Design review of a minibinder against a putative pre-16S rRNA nuclease

The target is a putative pre-16S rRNA nuclease from Acidobacteriota.

Target sequence: MTYFKPSLDEIRLPINNYPSRVPSVQERELILKKLPQSGRILSLDIGLKHVGVAVCDELRISVKPLVTLQRGSWKKLLKDTMKLIEEYNVVALVLGLPLNLDGTENEMTSHVKRLYRNYSLSLKIPVFLQDERLTSYEAERLLKAKGYSIREINRHRDQVAAAIILEDFLSRLRAYGFAS

Starting binder sequence: SPLEPELKVKINYFIVIGKRLARMIMDQSGGGIPSKEDLEIFENFVKKELEIIESLIEEIKKE

Predicted starting complex, target first:
Amino acid sequence: MTYFKPSLDEIRLPINNYPSRVPSVQERELILKKLPQSGRILSLDIGLKHVGVAVCDELRISVKPLVTLQRGSWKKLLKDTMKLIEEYNVVALVLGLPLNLDGTENEMTSHVKRLYRNYSLSLKIPVFLQDERLTSYEAERLLKAKGYSIREINRHRDQVAAAIILEDFLSRLRAYGFAS
Amino acid sequence: SPLEPELKVKINYFIVIGKRLARMIMDQSGGGIPSKEDLEIFENFVKKELEIIESLIEEIKKE
């Protein structure tokens, strides 16, 4: 069964109902209501075999790539994620949402939306989605610019992509007027 | 205005993603002219995102 855009309602995010002209004010208000004013945020770049992880500091000024996890079963992924949430005193989780470049959904979108629902039901902290278009490309570009070999790029790309996902989320928070 | 934060988000998204997309297309061209397909992807992105931004500006003007 393939999920599509309205499946976000099933995972407690409001549907954007206005036709194409105005983004959802309800999404901004939900973030402001649920997200603590400060504290670390963890981000995931979810792939089929690997999950890139990044974290920011408590003041949300800097983001660092953290680790790459092996995907494994849902129970293993949840356990690994909860361990990091506890270790870093994380107050919110961000999942990169894979989309086609034109903003349409694909099979990976549906997969990540299912994980979003599972995380939301399992975790006590809020979970958010962040558009991750071109983050893997940007991660690779940054690593190449620093002179990393192809082998090093493959080893670190997923964590760096997760960091870019988190940077993009933090930029959105600042535009919403979230205090730093 | 409750729409001004949304406009800021969309402008930032346009700049950031547009830059990443332009870099990708130029890298793939190897210094030459990008393919017709890549140029169409970029054109569609620009058109879609500008329509959203223009719509937000119109709504703010009505406030």

All structures and outcomes here are computed predictions, and none has been tested by experiment.

Trial 1 applies R20K+D27E+S29A to the starting binder, and its predicted affinity drops sharply. In the starting design, R20 on the first helix forms a salt bridge with target D168 and lies against target L134 and E138. Binder D27 hydrogen bonds to target Y137, while S29 has no stable partner. The variant cannot be placed reliably on the target. Lysine keeps the charge but may lack the reach of arginine, though the three mutations cannot be separated.

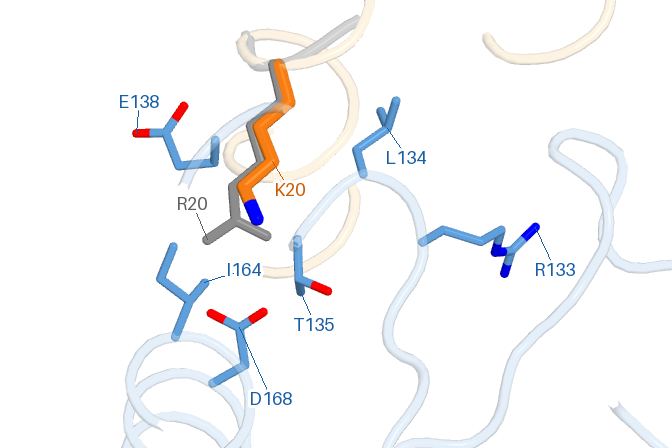
R20K overlaid on the earlier pose near target L134, E138 and D168, with the old side chain gray, the new one orange and target residues blue. Dashes in these pictures mark polar contacts in a single prediction; the text follows the consensus of the predictions, so the two can differ.

Trial 2 is N12Q+R20H+K48N, whose affinity is estimated to be far lower than that of the starting design. Originally, binder N12 grazes target S171, and K48 on the second helix hydrogen bonds to the backbone of target D102. Again no dependable binding mode emerges. Both trials replace R20, which suggests that its salt bridge matters, and a short, mostly neutral histidine would be a poor substitute.

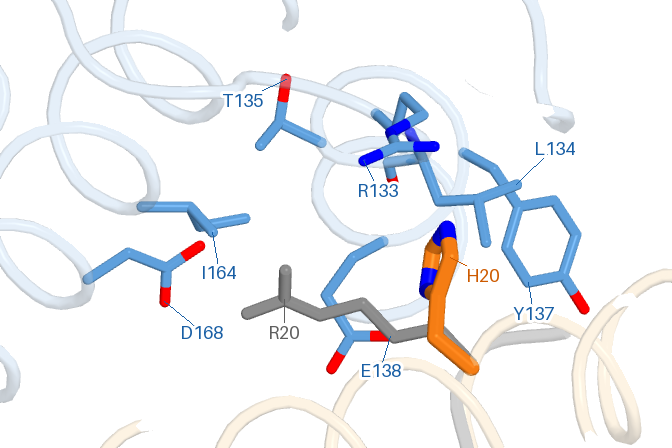
R20H overlaid on the earlier pose, near target L134, E138 and D168.

In trial 3, K10I+L56F makes the modelled interaction much weaker, so the starting design remains the current lead. Binder K10 only brushes target P23, and binder L56 has no consistent contact. These sparse contacts do not explain why the variant has no well-defined position on the target.

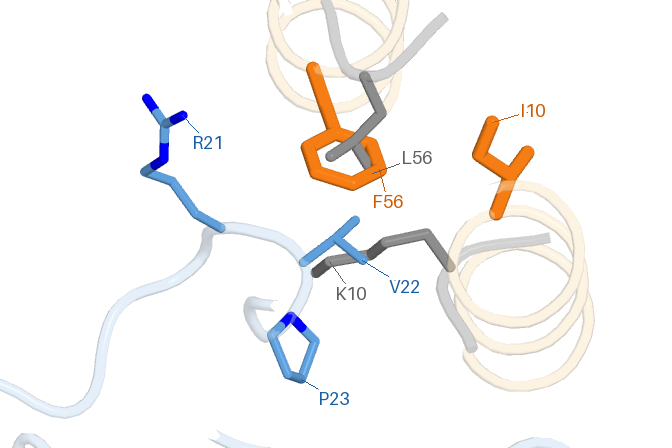
K10I+L56F, with target R21, V22 and P23.

Trial 4 is Y13Q alone, and predicted affinity is greatly improved. The binder's tyrosine rests against target D131 and hydrogen bonds to both D131 and R133, whereas glutamine keeps only the bond to D131. The binder shifts, bringing its I17 against target R133, its L21 against target L101, and its E49 into a salt bridge with R133. The bulky ring plausibly keeps the helices from settling onto this surface. Y13Q becomes the current lead.

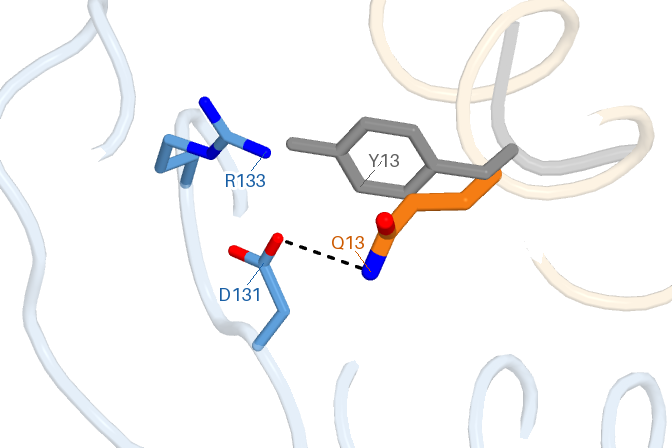
Y13Q, with target D131 and R133.

Trial 5 adds E6F+E63Q, which would probably compromise binding. Binder E6 lies against target R28 and Y176. Phenylalanine keeps these neighbours and adds target P23, S24 and V25 as the pose moves, while binder position 63 stays out of steady contact. The broader contact brings no benefit, perhaps because an acidic side chain better suits the positive charge of target R28. Neither mutation is kept.

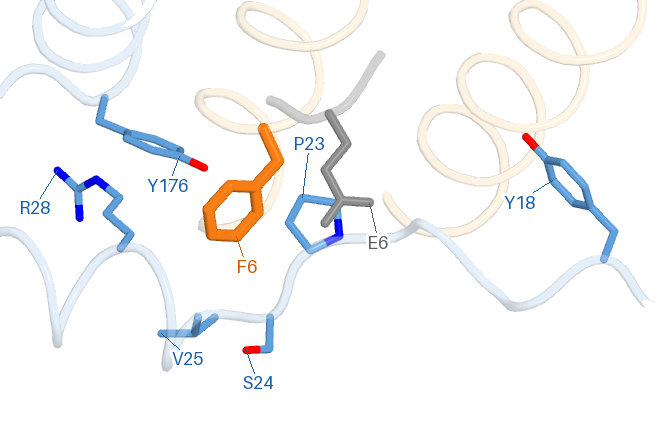
E6F, with target P23, S24, V25, R28 and Y176.

With K10E+L21A in trial 6, the binder's predicted affinity climbs. K10 has no stable contact in the current lead, but E10 meets target P23. Shrinking binder L21 to alanine leaves only a light touch on target L101 and L134. The pose shifts again, so binder E6 reaches target S24 and V25, and binder P2 gains a backbone hydrogen bond to target R28. The charge reversal may suit nearby target R21, and the alanine may allow a closer fit, but neither is tested alone. Both are carried forward.

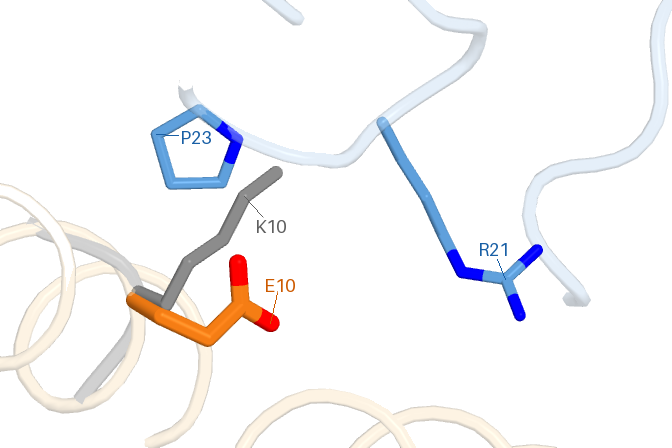
K10E, with target R21 and P23.

Trial 7 is N12M+V16T+I41E, with an affinity estimated to be higher than that of the current lead. Binder position 12 trades a hydrogen bond with target S171 for packing against S171 and R172, where a flexible methionine could suit the arginine's aliphatic stem. Binder position 16 skims target D168 both before and after. Binder E41 meets target L101 more fully than isoleucine does, and binder K8 gains contact with target A175. The credit belongs to the set, and all three join the current lead.

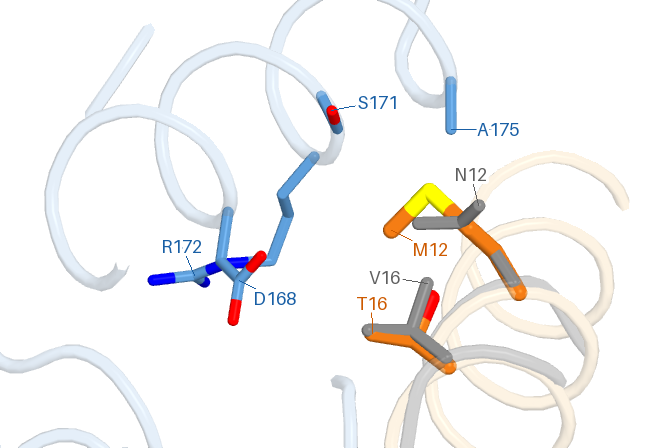
N12M+V16T, with target D168, S171, R172 and A175.

Relative to this lead, V9L+K48Y in trial 8 makes the computed interaction far weaker. Binder V9 nestles among target P23, R172, A175 and Y176, and leucine retains only R172 and Y176. Binder Y48 settles against target D102 and G103, where lysine only grazes D102 and T104. Elsewhere, binder E10 loses target P23, M12 loses target R172, and M24 loses its backbone hydrogen bond with target Y137. Either larger side chain could be pushing the binder out of place.

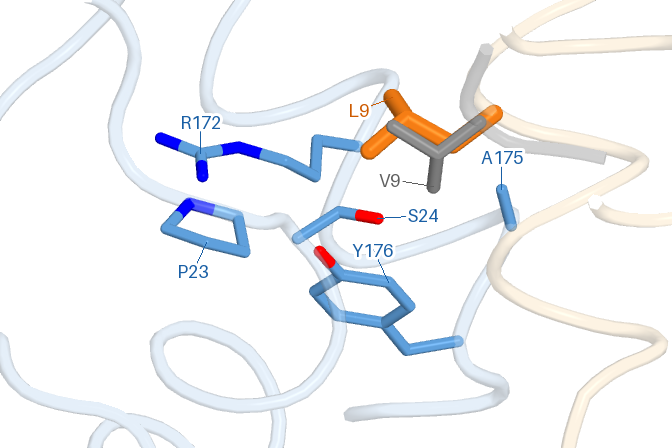
V9L, with target P23, R172, A175 and Y176.

For trial 9, V9I+I17Q+E49N, predicted affinity is severely compromised. Like leucine, isoleucine at binder position 9 loses target P23. Binder position 17 exchanges packing against target R133 for a hydrogen bond to target D131, and neutral N49 gives up the salt bridges to target R21 and R133. The lost charge pairing is a likely contributor, although all three mutations remove a contact.

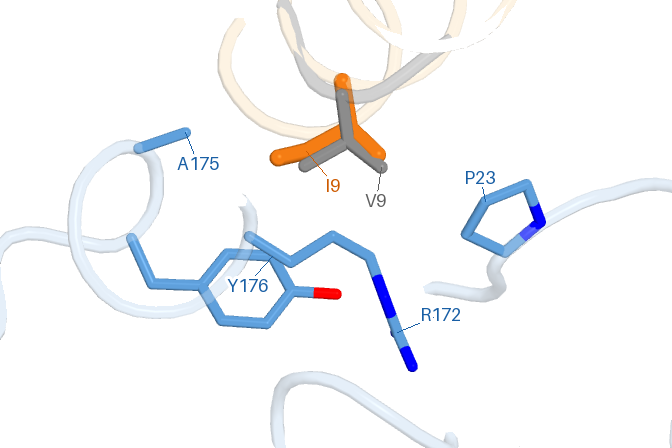
V9I, with target P23, R172, A175 and Y176.

Trial 10, L3F+E41S+F45A, would probably weaken binding greatly. Binder F3 engages target V25 more than leucine does. On the second helix, E41 and F45 both lie against target L101; A45 still reaches it, but S41 hardly does. Binder A21 also loses L101, and M12 moves from target R172 to A175. Smaller side chains may leave the target's leucine poorly covered, and a regained hydrogen bond from binder Q13 to target D131 does not rescue the variant.

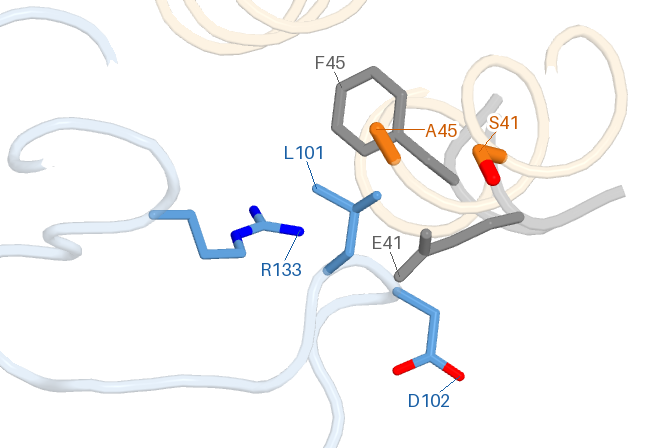
E41S+F45A, with target L101, D102 and R133.

When trial 11 introduces I17Y+M24F, modelled affinity falls steeply. Binder Y17 leaves the isoleucine's contact with target R133, lies against target D131, and hydrogen bonds to that residue's backbone and to target Q130. Binder F24 keeps the methionine's contacts with target L134 and Y137 but loses the backbone hydrogen bond with Y137. The new polar bonds do not compensate, possibly because one or both rings are too bulky.

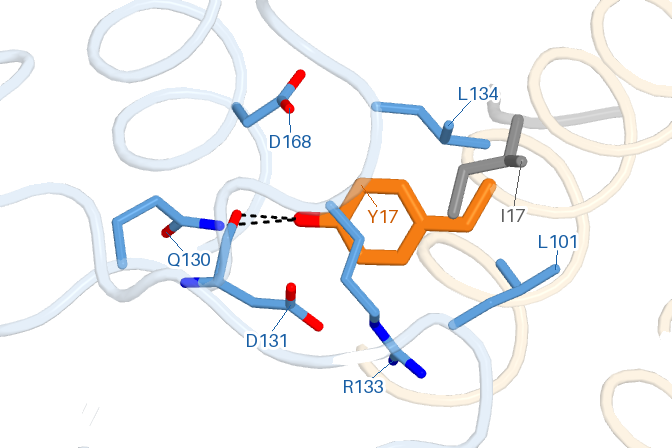
I17Y, with target Q130, D131, R133 and L134.

Trial 12 is D27I alone, and its affinity is estimated to be far below that of the current lead. The binder's aspartate hydrogen bonds to target Y137, while isoleucine cannot and scarcely reaches it. At the other end of the helix, binder E6, V9 and E10 all lose target P23. This polar contact appears to help position the whole helix.

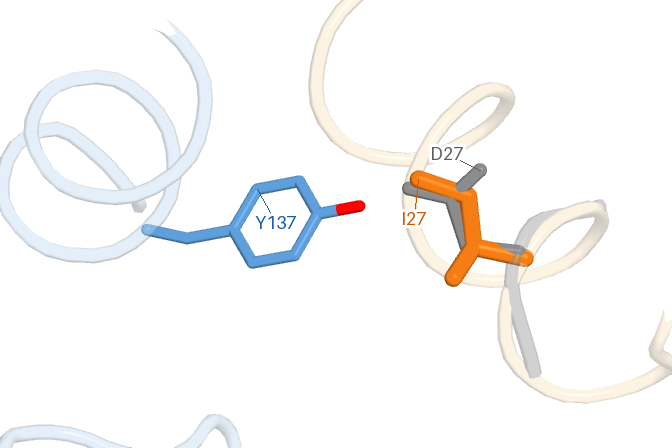
D27I beside target Y137, with the earlier binder overlaid on the new pose.

In trial 13, M24I makes the predicted interaction weaker than that of the current lead. Isoleucine still contacts target L134 and Y137, but the backbone hydrogen bonds linking binder positions 23 and 24 to Y137 disappear. Binder V9 also loses target A175, and binder A21 loses target L101. Since phenylalanine likewise loses the bond at position 24, a flexible, unbranched side chain seems to fit best.

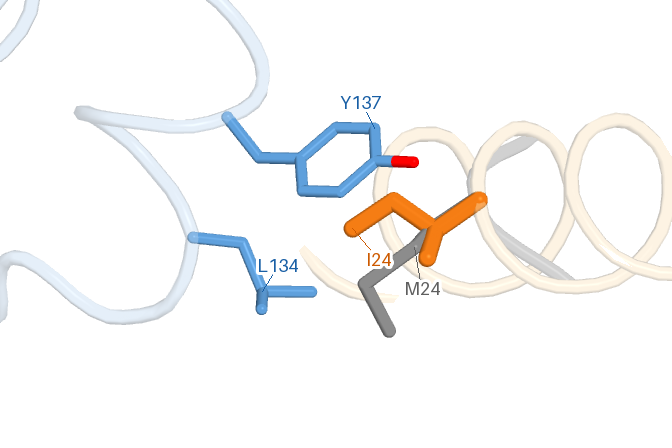
M24I, with target L134 and Y137.

Trial 14 combines V9I+D27E+I52T, and expected affinity is heavily reduced. Binder I9 again loses target P23, while E27 preserves the hydrogen bond to target Y137 and adds packing there. Binder position 52 swaps a nonpolar contact with target V22 for a hydrogen bond to target R21. Every replacement of V9 coincides with binder M12 losing target R172, hinting at a tight fit for valine, though none is tested in isolation.

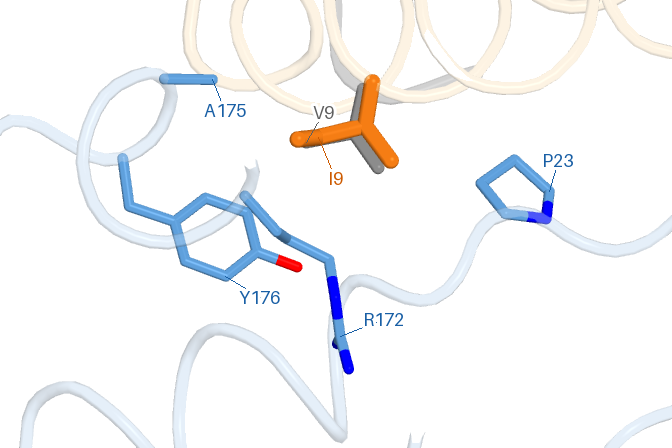
V9I, among target P23, R172, A175 and Y176.

With R23I+E41L in trial 15, binding would probably be about unchanged, and the current lead is retained. Binder R23 forms a salt bridge with target E138 and both contacts and makes a backbone hydrogen bond with target Y137, but it also sits against the like-charged target R141. Isoleucine keeps only the R141 contact, and binder M24 loses its hydrogen bond with Y137. Binder L41 touches target L101 more lightly than glutamate does. Relief of charge repulsion may offset these losses.

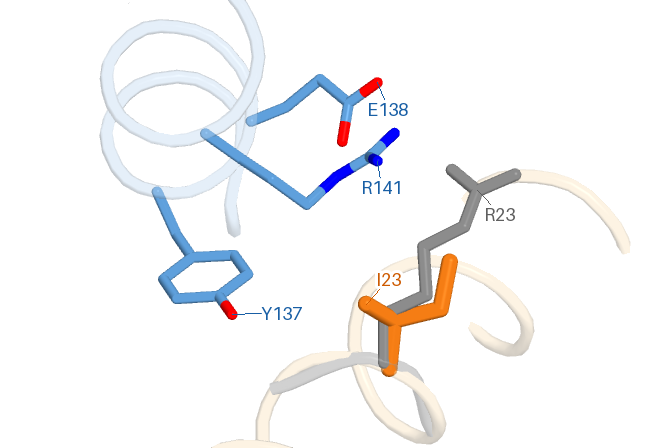
R23I, with target Y137, E138 and R141.

Trial 16 makes E49I alone, and predicted affinity plunges. The binder's glutamate pairs with target R21 and R133, and with isoleucine there the binder has no reliable placement. Together with the variant carrying E49N, this suggests that the two arginines need an acidic partner.

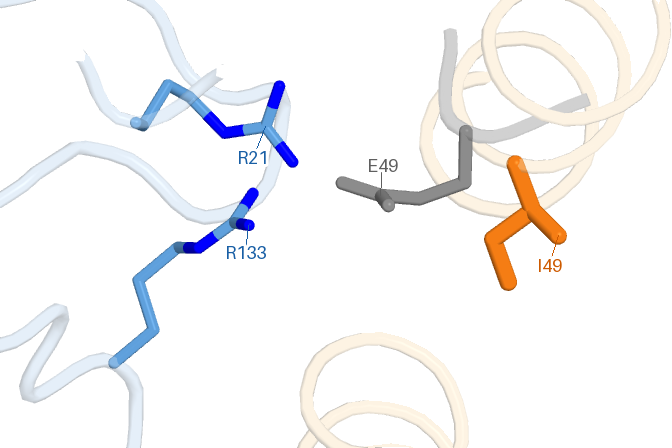
E49I overlaid on the earlier pose, near target R21 and R133.

The best design overall is that of trial 7, which carries K10E+N12M+Y13Q+V16T+L21A+I41E. It is predicted to bind far better than the starting design, and its interface is modelled with confidence.

Final binder sequence: SPLEPELKVEIMQFITIGKRAARMIMDQSGGGIPSKEDLEEFENFVKKELEIIESLIEEIKKE

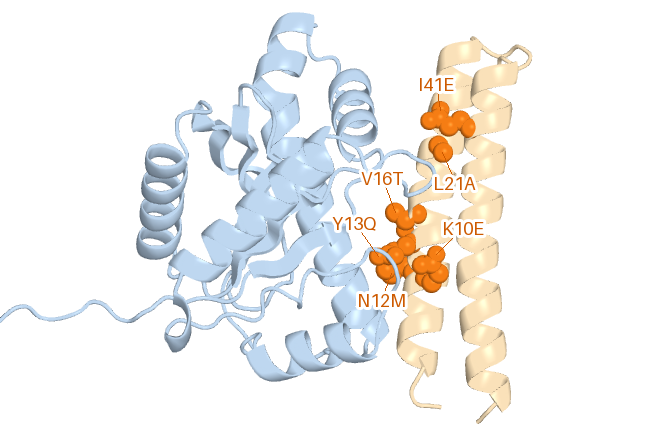
The final complex, with the target pale blue, the binder pale orange and side chains that differ from the start shown as orange spheres.

The predictions favor a binder whose first helix carries most of the interface, with the second supplying an acid for target R21 and R133 and cover for target L101 and V22. Single mutations give the clearest guidance: glutamine over tyrosine at binder position 13, methionine at 24 against target L134 and Y137, a hydrogen-bonding aspartate at 27 for Y137, and glutamate at 49. Combined mutations suggest, less firmly, arginine at binder position 20 for target D168, acids at 6 and 10 for target R28 and R21, valine at 9, methionine at 12, alanine at 21, phenylalanine at 45 and isoleucine at 52. Binder positions 23 and 41 appear to tolerate some change. The predictions disfavor nonpolar replacements at 27 and 49, and variants with added bulk at 9, 17 or 24. Extra local contact is a poor guide here when it costs salt bridges or contacts further along the helix.